# Substitutions in a minibinder against restriction endonuclease subunit S

The target is restriction endonuclease subunit S from Gammaproteobacteria.

Target sequence: MSEVAHIIMGSSPKSEAYNDNGLGLPLIQGNADIKCRVSCPRVYTSDITKECTPGDILLSVRAPVGTVALSQHKACIGRGISAIKSKRKMSQSFLYQWFLWFEPKWCYLSQGSTFESINSDDIKTLKLSVPNFEEQQKIAAVLSAADVEISTLEKKLACLKDEKKALMQQLLTGKRRVKVDEAVAA

Starting binder: PPKTLEQLESDLELRIAYLRGLKTIIMDRVQAVAAGGDLEELLEAFRRAVADITEEYERARRQ

Modelled complex:
Amino acid sequence: MSEVAHIIMGSSPKSEAYNDNGLGLPLIQGNADIKCRVSCPRVYTSDITKECTPGDILLSVRAPVGTVALSQHKACIGRGISAIKSKRKMSQSFLYQWFLWFEPKWCYLSQGSTFESINSDDIKTLKLSVPNFEEQQKIAAVLSAADVEISTLEKKLACLKDEKKALMQQLLTGKRRVKVDEAVAA
Amino acid sequence: PPKTLEQLESDLELRIAYLRGLKTIIMDRVQAVAAGGDLEELLEAFRRAVADITEEYERARRQ
């Protein structure tokens, strides 16, 4: 991993620097600031310790460990986050897809135990097979296209769940009204 | 007979799980095989497998 990527381990700013006034940079502290595989910071910090940029891979290194996301922000990163950016001749999109593939595999490195935290060496020593740059781009394109289709299906699924909830509510209300109407009509 | 909302929901969940499984199979192979193989043939086989199973799934949903 260290031969193909720059790895920045986050460092939490002092709590006095946290603010809602837009002072400094958005702060990504951990999983609470990740939503749907992207950065979603809730506060700012005027004390800028470590930074990420848009497109960086974000890895949760504190509990719950292992979640992978992409930054959409120039942001300060707290100690629960590592930012990862590919070096030259390494596709960032391929590296992102590799981390998504690896995400469920952290438990195997812990020999059946849950990681309490992921340190810099845990990331740097990860072994990966890297095809040439052109092949990386082709593989990433296919995997990213699959993610687009999965996202479309997930939206359809969410709509069906909402429709199911609405129908269930109508049936519960309608059953009470139908029984009353039948008794009156009789 | 038209599918129920539960059947449509289950069909979508199965299809999502299947696509995620195919992504895993591709990266498993990329990690197991040294660089230098004909990756375009592997990707075409993957695309065909996804298309074949998607077509079977769509056909089954119409019955």
């Amino acid at each position: 991993m260290s031969e193909v990527a720059h790895i920045i381990m986050g460092s939490s700013p002092k709590s006095e620097a946290y603010n809602d006034n837009g002072l400094g940079l958005p702060l990504i502290q951990g999983n609470a600031d990740i939503k749907c595989r992207v950065s979603c910071p809730r506060v700012y910090t005027s004390d800028i310790t470590k930074e990420c940029t848009p497109g960086d891979i974000l890895l949760s290194v504190r509990a719950p460990v292992g979640t992978v996301a992409l930054s959409q922000h120039k942001a300060c990163i707290g100690r629960g986050i590592s930012a990862i950016k590919s070096k030259r001749k390494m596709s960032q999109s391929f590296l992102y897809q590799w981390f998504l593939w690896f995400e469920p595999k952290w438990c195997y490195l812990s020999q059946g135990s849950t990681f309490e935290s992921i340190n810099s060496d845990d990331i740097k020593t990860l072994k990966l097979s890297v095809p040439n740059f052109e092949e990386q781009q082709k593989i990433a394109a296919v995997l990213s296209a699959a993610d687009v289709e999965i996202s479309t299906l997930e939206k359809k699924l969410a709509c069906l769940k909402d429709e199911k909830k609405a129908l269930m509510q109508q049936l519960l209300t309608g059953k009470r009204r139908v029984k009353v109407d039948e008794a009156v009509a009789a | 007979p038209p599918k129920t909302l539960e059947q449509l929901e289950s069909d979508l969940e199965l299809r999502i799980a299947y696509l995620r499984g195919l992504k895993t199979i591709i990266m498993d192979r990329v990690q197991a095989v040294a660089a230098g193989g004909d990756l375009e043939e592997l990707l075409e086989a993957f695309r065909r497998a996804v298309a074949d199973i998607t077509e079977e799934y769509e056909r089954a949903r119409r019955q």

All structures and binding effects described here are computed, not measured.

## The second helix and the middle of the first

What does E40D/V50I do to the starting binder, our first template, in which neither residue steadily touches the target? The pair is predicted to be harmless, bringing no real change. I50 meets target A145, A146 and E149, while D40 forms a salt bridge with target K138 but lies near the like-charged E135. Gains and costs may cancel, and the template stays.

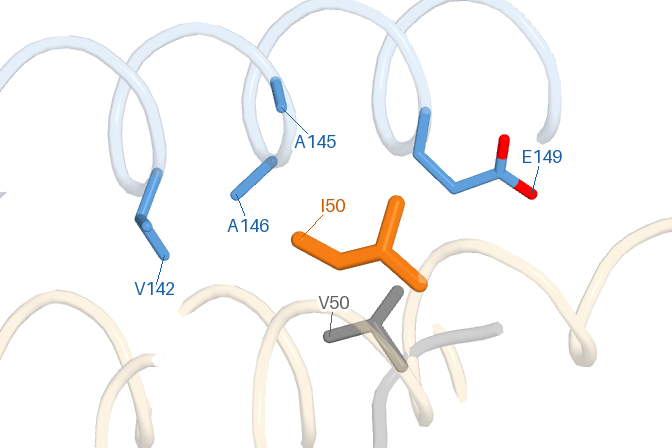
V50I by target V142, A145, A146 and E149, with the old binder laid onto the new pose (old side chain gray, new orange, target blue). The close-ups each come from a single predicted structure, whose polar contacts are dashed; the text follows the consensus of the predictions, so the two can differ.

Binder K23 hydrogen-bonds to target Q97, lies against L143 and A146, and pairs with D147, while loop residue A35 has no steady partner. How does K23R/A35G fare? The prediction is that it is harmful. R23 keeps L143 and the salt bridge but loses Q97 and A146, and G35 gains nothing. Arginine's broader tip may fit poorly, though glycine could share the blame.

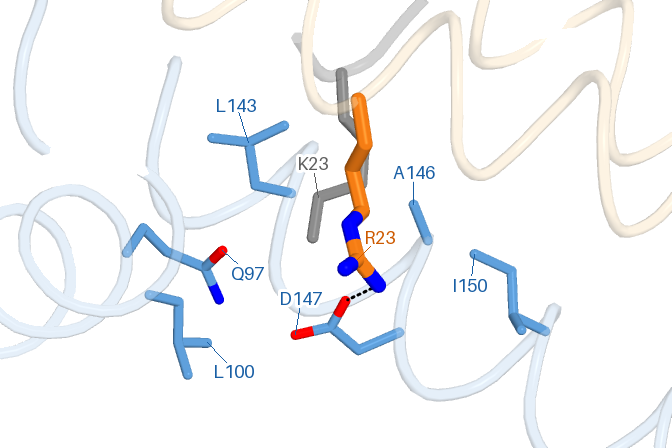
K23R among target Q97, L100, L143, A146, D147 and I150.

What about E9R/D28A, where binder E9 touches target L157 and K161 and pairs with K164, and D28 hydrogen-bonds to target W101? This mutant is predicted to be helpful and becomes the template. R9 keeps only L157, and A28 grazes W101. The contacts do not explain the gain, and neither substitution can be credited alone.

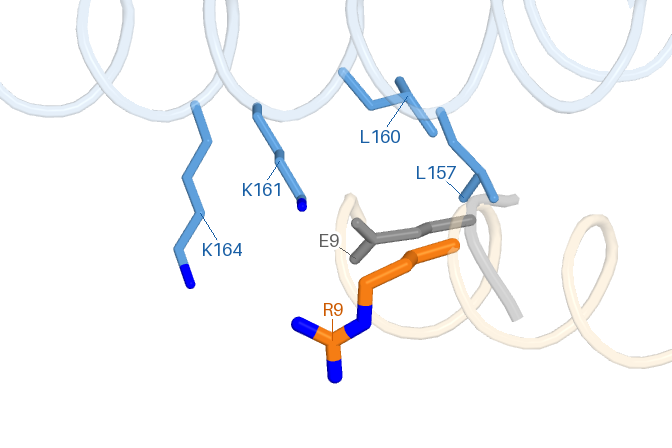
E9R beside target L157, L160, K161 and K164.

Binder V50 still has no steady partner. What does V50I do by itself? On this template it is predicted to be harmful. I50 only brushes target V142, and binder R15 loses its salt bridge to target E149. The extra bulk may shift the helices, although the earlier mutant tolerated it.

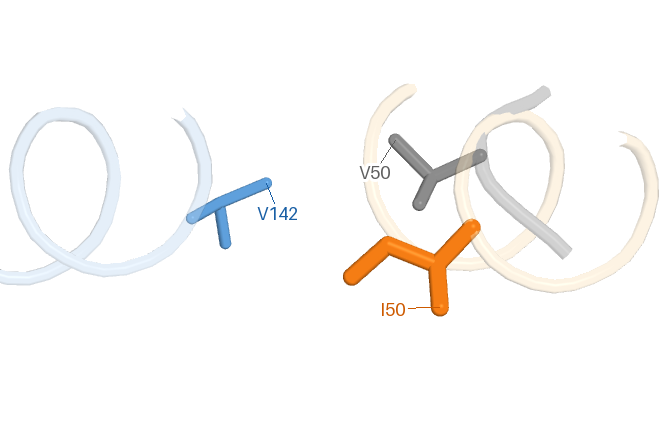
V50I near target V142, with the old binder laid onto the new pose.

Consider K23R/A28D, which replaces the lysine between target Q97 and D147 and the alanine grazing W101. What follows? It is predicted to be very harmful. R23 holds target L143, A146 and D147 and adds I150, but loses Q97. D28 regains its hydrogen bond to W101, which may not repay the cost of shielding a charge from water.

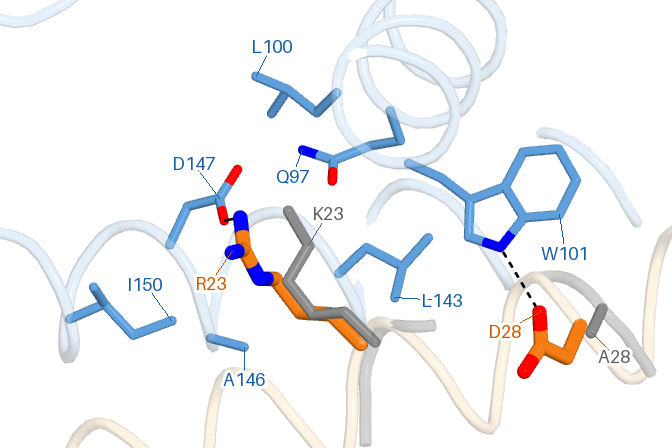
K23R/A28D with target Q97, L100, W101, L143, A146, D147 and I150.

How does K23Q, with no other change, affect the site where lysine links target Q97 and D147? A strongly harmful effect is predicted. Q23 still rests on target L143 and A146, and hydrogen-bonds to D147 and the L143 backbone. However, both the salt bridge and the Q97 bond are gone, suggesting that lysine's charge and reach matter.

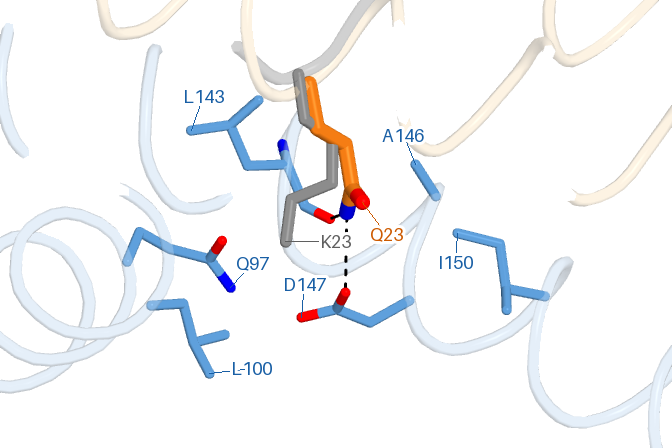
K23Q among target Q97, L100, L143, A146, D147 and I150.

## The loop and the sites along the first helix

Binder R9 rests on target L157, and A35 now skims target S129. What is the effect of R9E/A35G? The combination is predicted to be harmful. E9 recovers target K161 and the K164 salt bridge, while G35 just grazes V130 and P131. That salt bridge is probably exposed to water and worth little, but either substitution could be responsible.

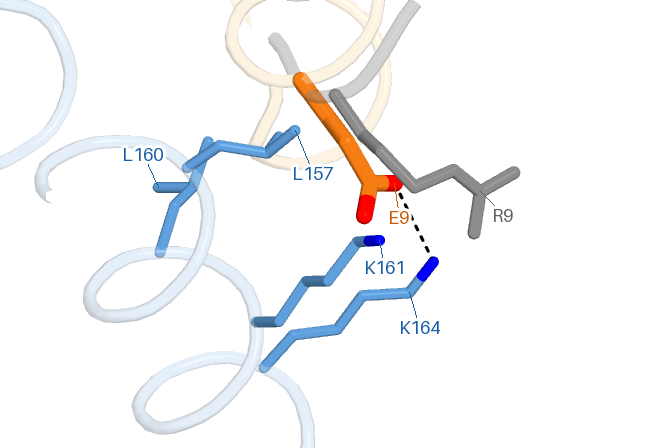
R9E beside target L157, L160, K161 and K164.

What does K23R/A35G do on the present template, with K23 bonded to target Q97 and D147 and A35 skimming S129? Here it is predicted to be very harmful. R23 again keeps only L143 and D147, and G35 has no steady contact. A poorer fit at position 23 is a plausible cause, perhaps compounded by a looser loop.

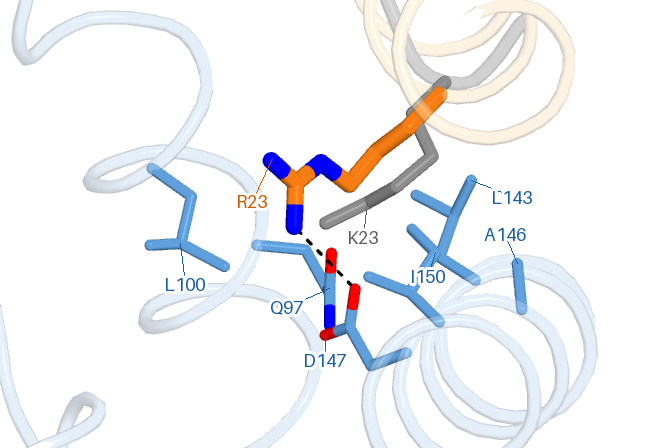
K23R with target Q97, L100, L143, A146, D147 and I150.

And A35L, which enlarges the alanine lying lightly against target S129? It is predicted to be harmful. L35 reaches target P131 and E135, but binder L5 loses target K164, and R15 loses E149 and L153. Bulk in the loop may tilt the binder at the expense of distant contacts.

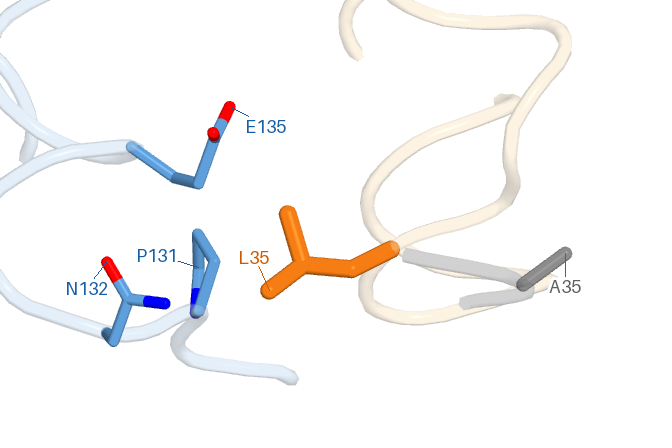
A35L near target P131, N132 and E135, with the old binder laid onto the new pose.

R9E/K23R changes the arginine on target L157 and the lysine linking Q97 and D147. How does it compare with the template? It is predicted to be harmful. E9 regains target K161 and K164, while R23 gives up Q97 and A146. The restored salt bridge apparently cannot make up for the other changes.

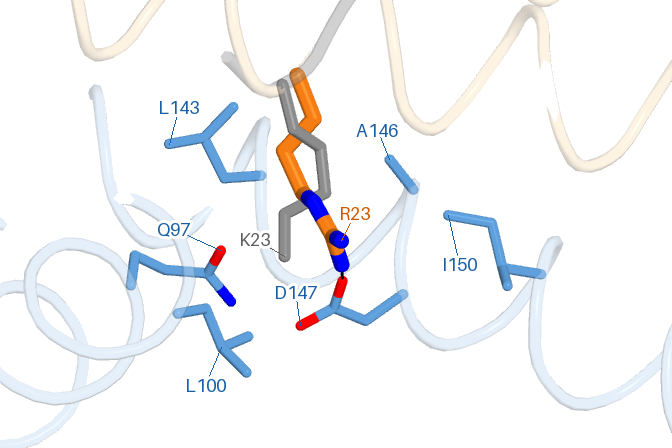
K23R surrounded by target Q97, L100, L143, A146, D147 and I150.

What happens when R9L removes the charge from the residue touching target L157? The swap is predicted to be harmless, with no clear gain, so R9 stays. L9 lies against target L160 and K161 instead. Position 9 seems not to need a positive charge, and leucine may supply packing comparable to arginine's hydrocarbon stem.

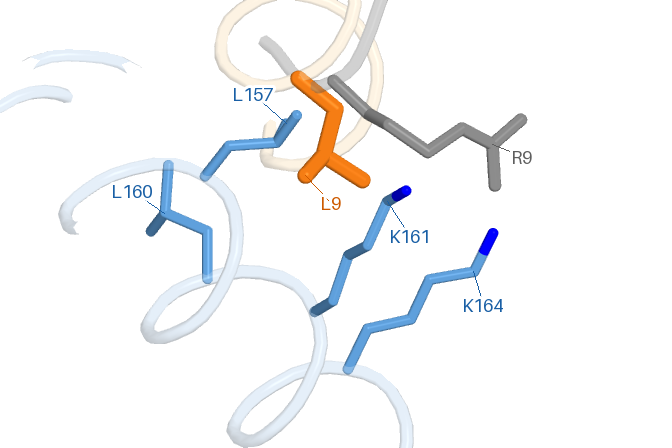
R9L beside target L157, L160, K161 and K164.

Take A35G/V50I, with A35 skimming target S129 and V50 lacking a steady partner. What is the result? The mutant is predicted to be harmful. Neither new residue holds the target, and binder A34 loses S129. Since V50I alone was unfavorable on this template, the glycine need not be at fault.

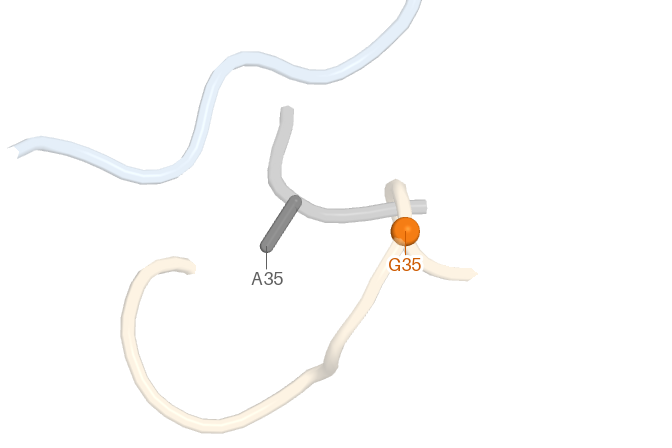
A35G, with the old binder laid onto the new pose and no target residue close enough to draw.

Binder R15 pairs with target E149 and touches L153, while K23 links Q97 and D147. What does R15Y/K23R do? A harmful effect is predicted. Y15 only grazes L153, and R23 again loses Q97 and A146. Both sites surrender polar contacts, so either could account for the decline.

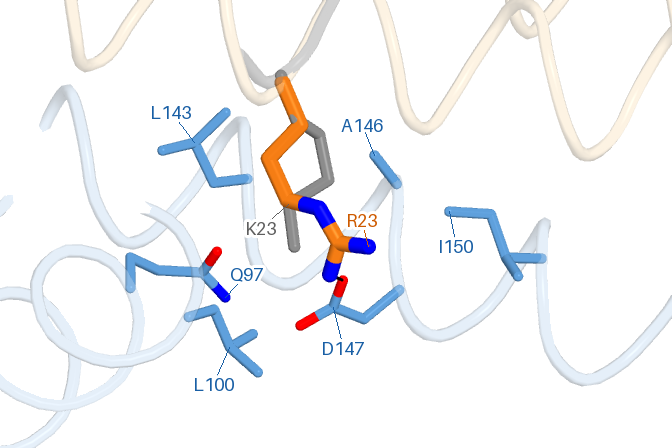
K23R amid target Q97, L100, L143, A146, D147 and I150.

Loop residue A34 sits against target S129, V130 and P131. What comes of A34G? It is predicted to be helpful and joins the template. G34 only brushes S129, but binder L8, L12 and A28 gain contact with target L160, L153 and W101, respectively, while R15 lets go of E149 and L153. Removing the methyl group may relieve crowding or ease the turn, letting the helix settle.

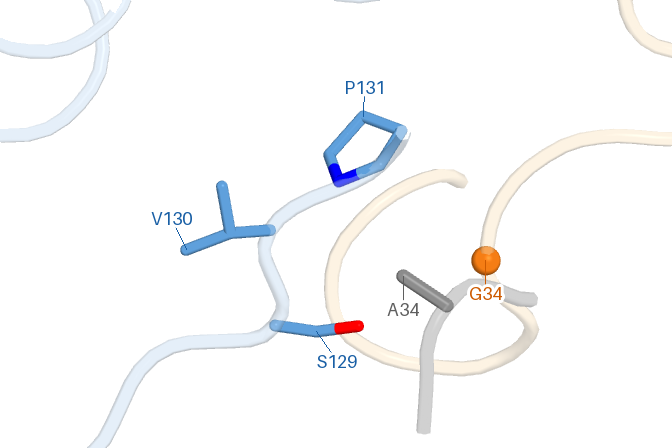
A34G beside target S129, V130 and P131.

## The nonpolar faces of both helices

Binder R9 touches target L157, and L12 nestles among L153, K156, L157 and L160. How does R9P/L12E fare? It is predicted to be very harmful. P9 has no steady contact, and E12 pairs with K156 but loses L153 and L160. Proline tends to disrupt helices and glutamate suits a leucine-rich patch poorly, so both may contribute.

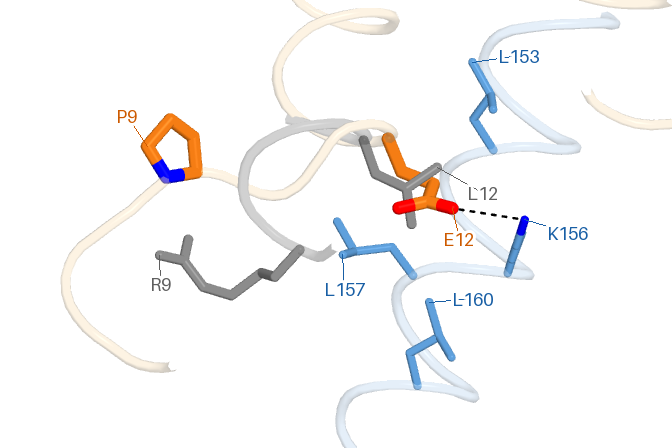
R9P/L12E with target L153, K156, L157 and L160.

In this template, binder V50 lies against target A145, A146 and E149. What does V50R do there? The predicted effect is severely harmful. R50 touches only E149, without a salt bridge, and binder L12 loses target L153 and L160. A long, charged side chain probably cannot fit where valine did.

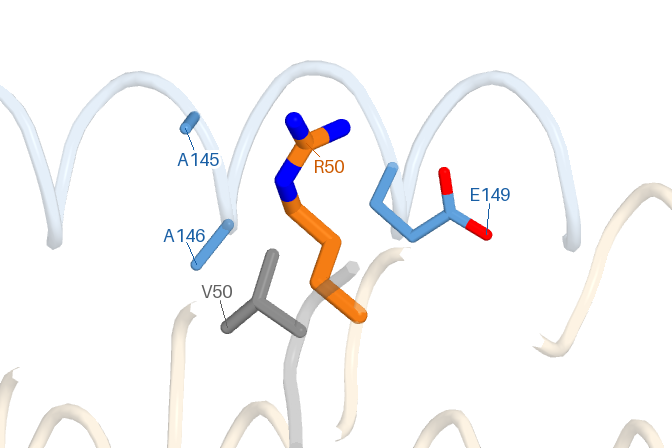
V50R by target A145, A146 and E149.

What about L8K, at the leucine that now touches target L160? It is predicted to be very harmful. K8 still contacts L160, but binder E58 loses its salt bridge to target K156. The contacts hardly explain so large an effect, though a charge beside nonpolar L160 may be costly.

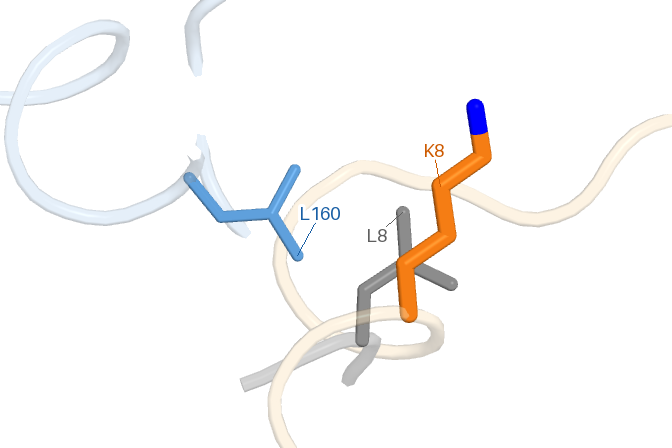
L8K next to target L160.

Binder E40 pairs with target K138, and L43 covers target I139 and V142. What is the effect of E40P/L43Q? This pair is predicted to be highly harmful. Neither new residue keeps a steady contact. Proline may distort the second helix while glutamine removes nonpolar packing, and their shares cannot be separated.

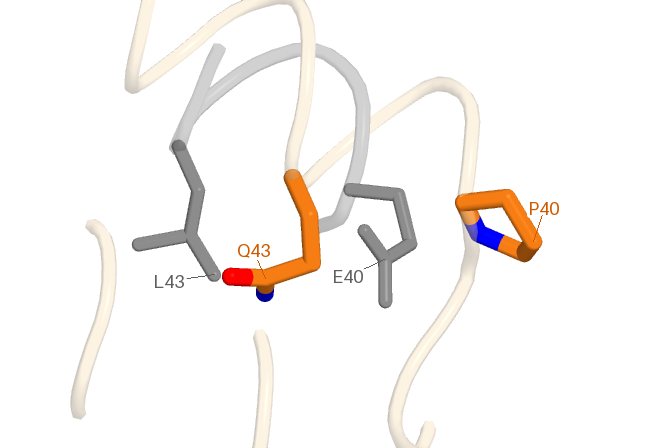
E40P/L43Q, with the old binder laid onto the new pose and no target residue close enough to draw.

## The whole interface

The best design carries E9R/D28A/A34G. It is predicted to be much better than the starting binder, and its interface is modelled with confidence.

Final binder: PPKTLEQLRSDLELRIAYLRGLKTIIMARVQAVGAGGDLEELLEAFRRAVADITEEYERARRQ

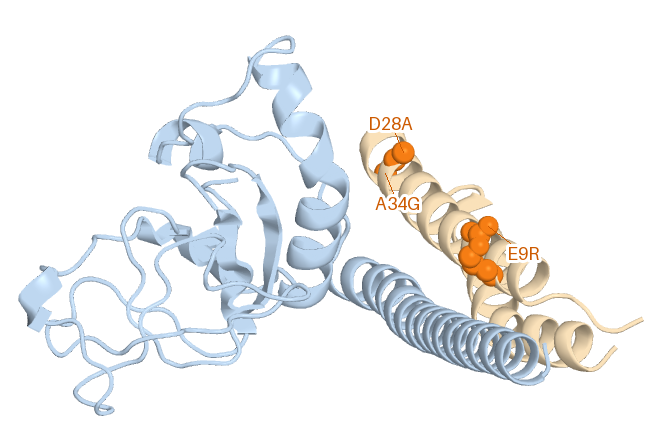
The final complex, with the target pale blue, the binder pale orange and side chains that differ from the start as orange spheres.

The predictions favor nonpolar side chains along the target's helical surface: binder L8 and L12 by target L160, L43 on I139 and V142, and a compact V50 on A145 and A146. Binder M27 and V30 cover target F94, and Q31 hydrogen-bonds to W98 and the S129 backbone, though these three were never varied.

Lysine is favored at binder position 23, where it joins target Q97 and D147. Glutamine is strongly disfavored, and every mutant containing R23 fared worse, although always alongside another substitution. The loop does best with G34 and A35. Position 9 accepts arginine or leucine, in designs that also place A28 by target W101.

The predictions argue against charges at binder positions 8, 12 and 50, extra bulk at 35, and probably proline in either helix. An added contact or salt bridge is not in itself a sign of better predicted binding.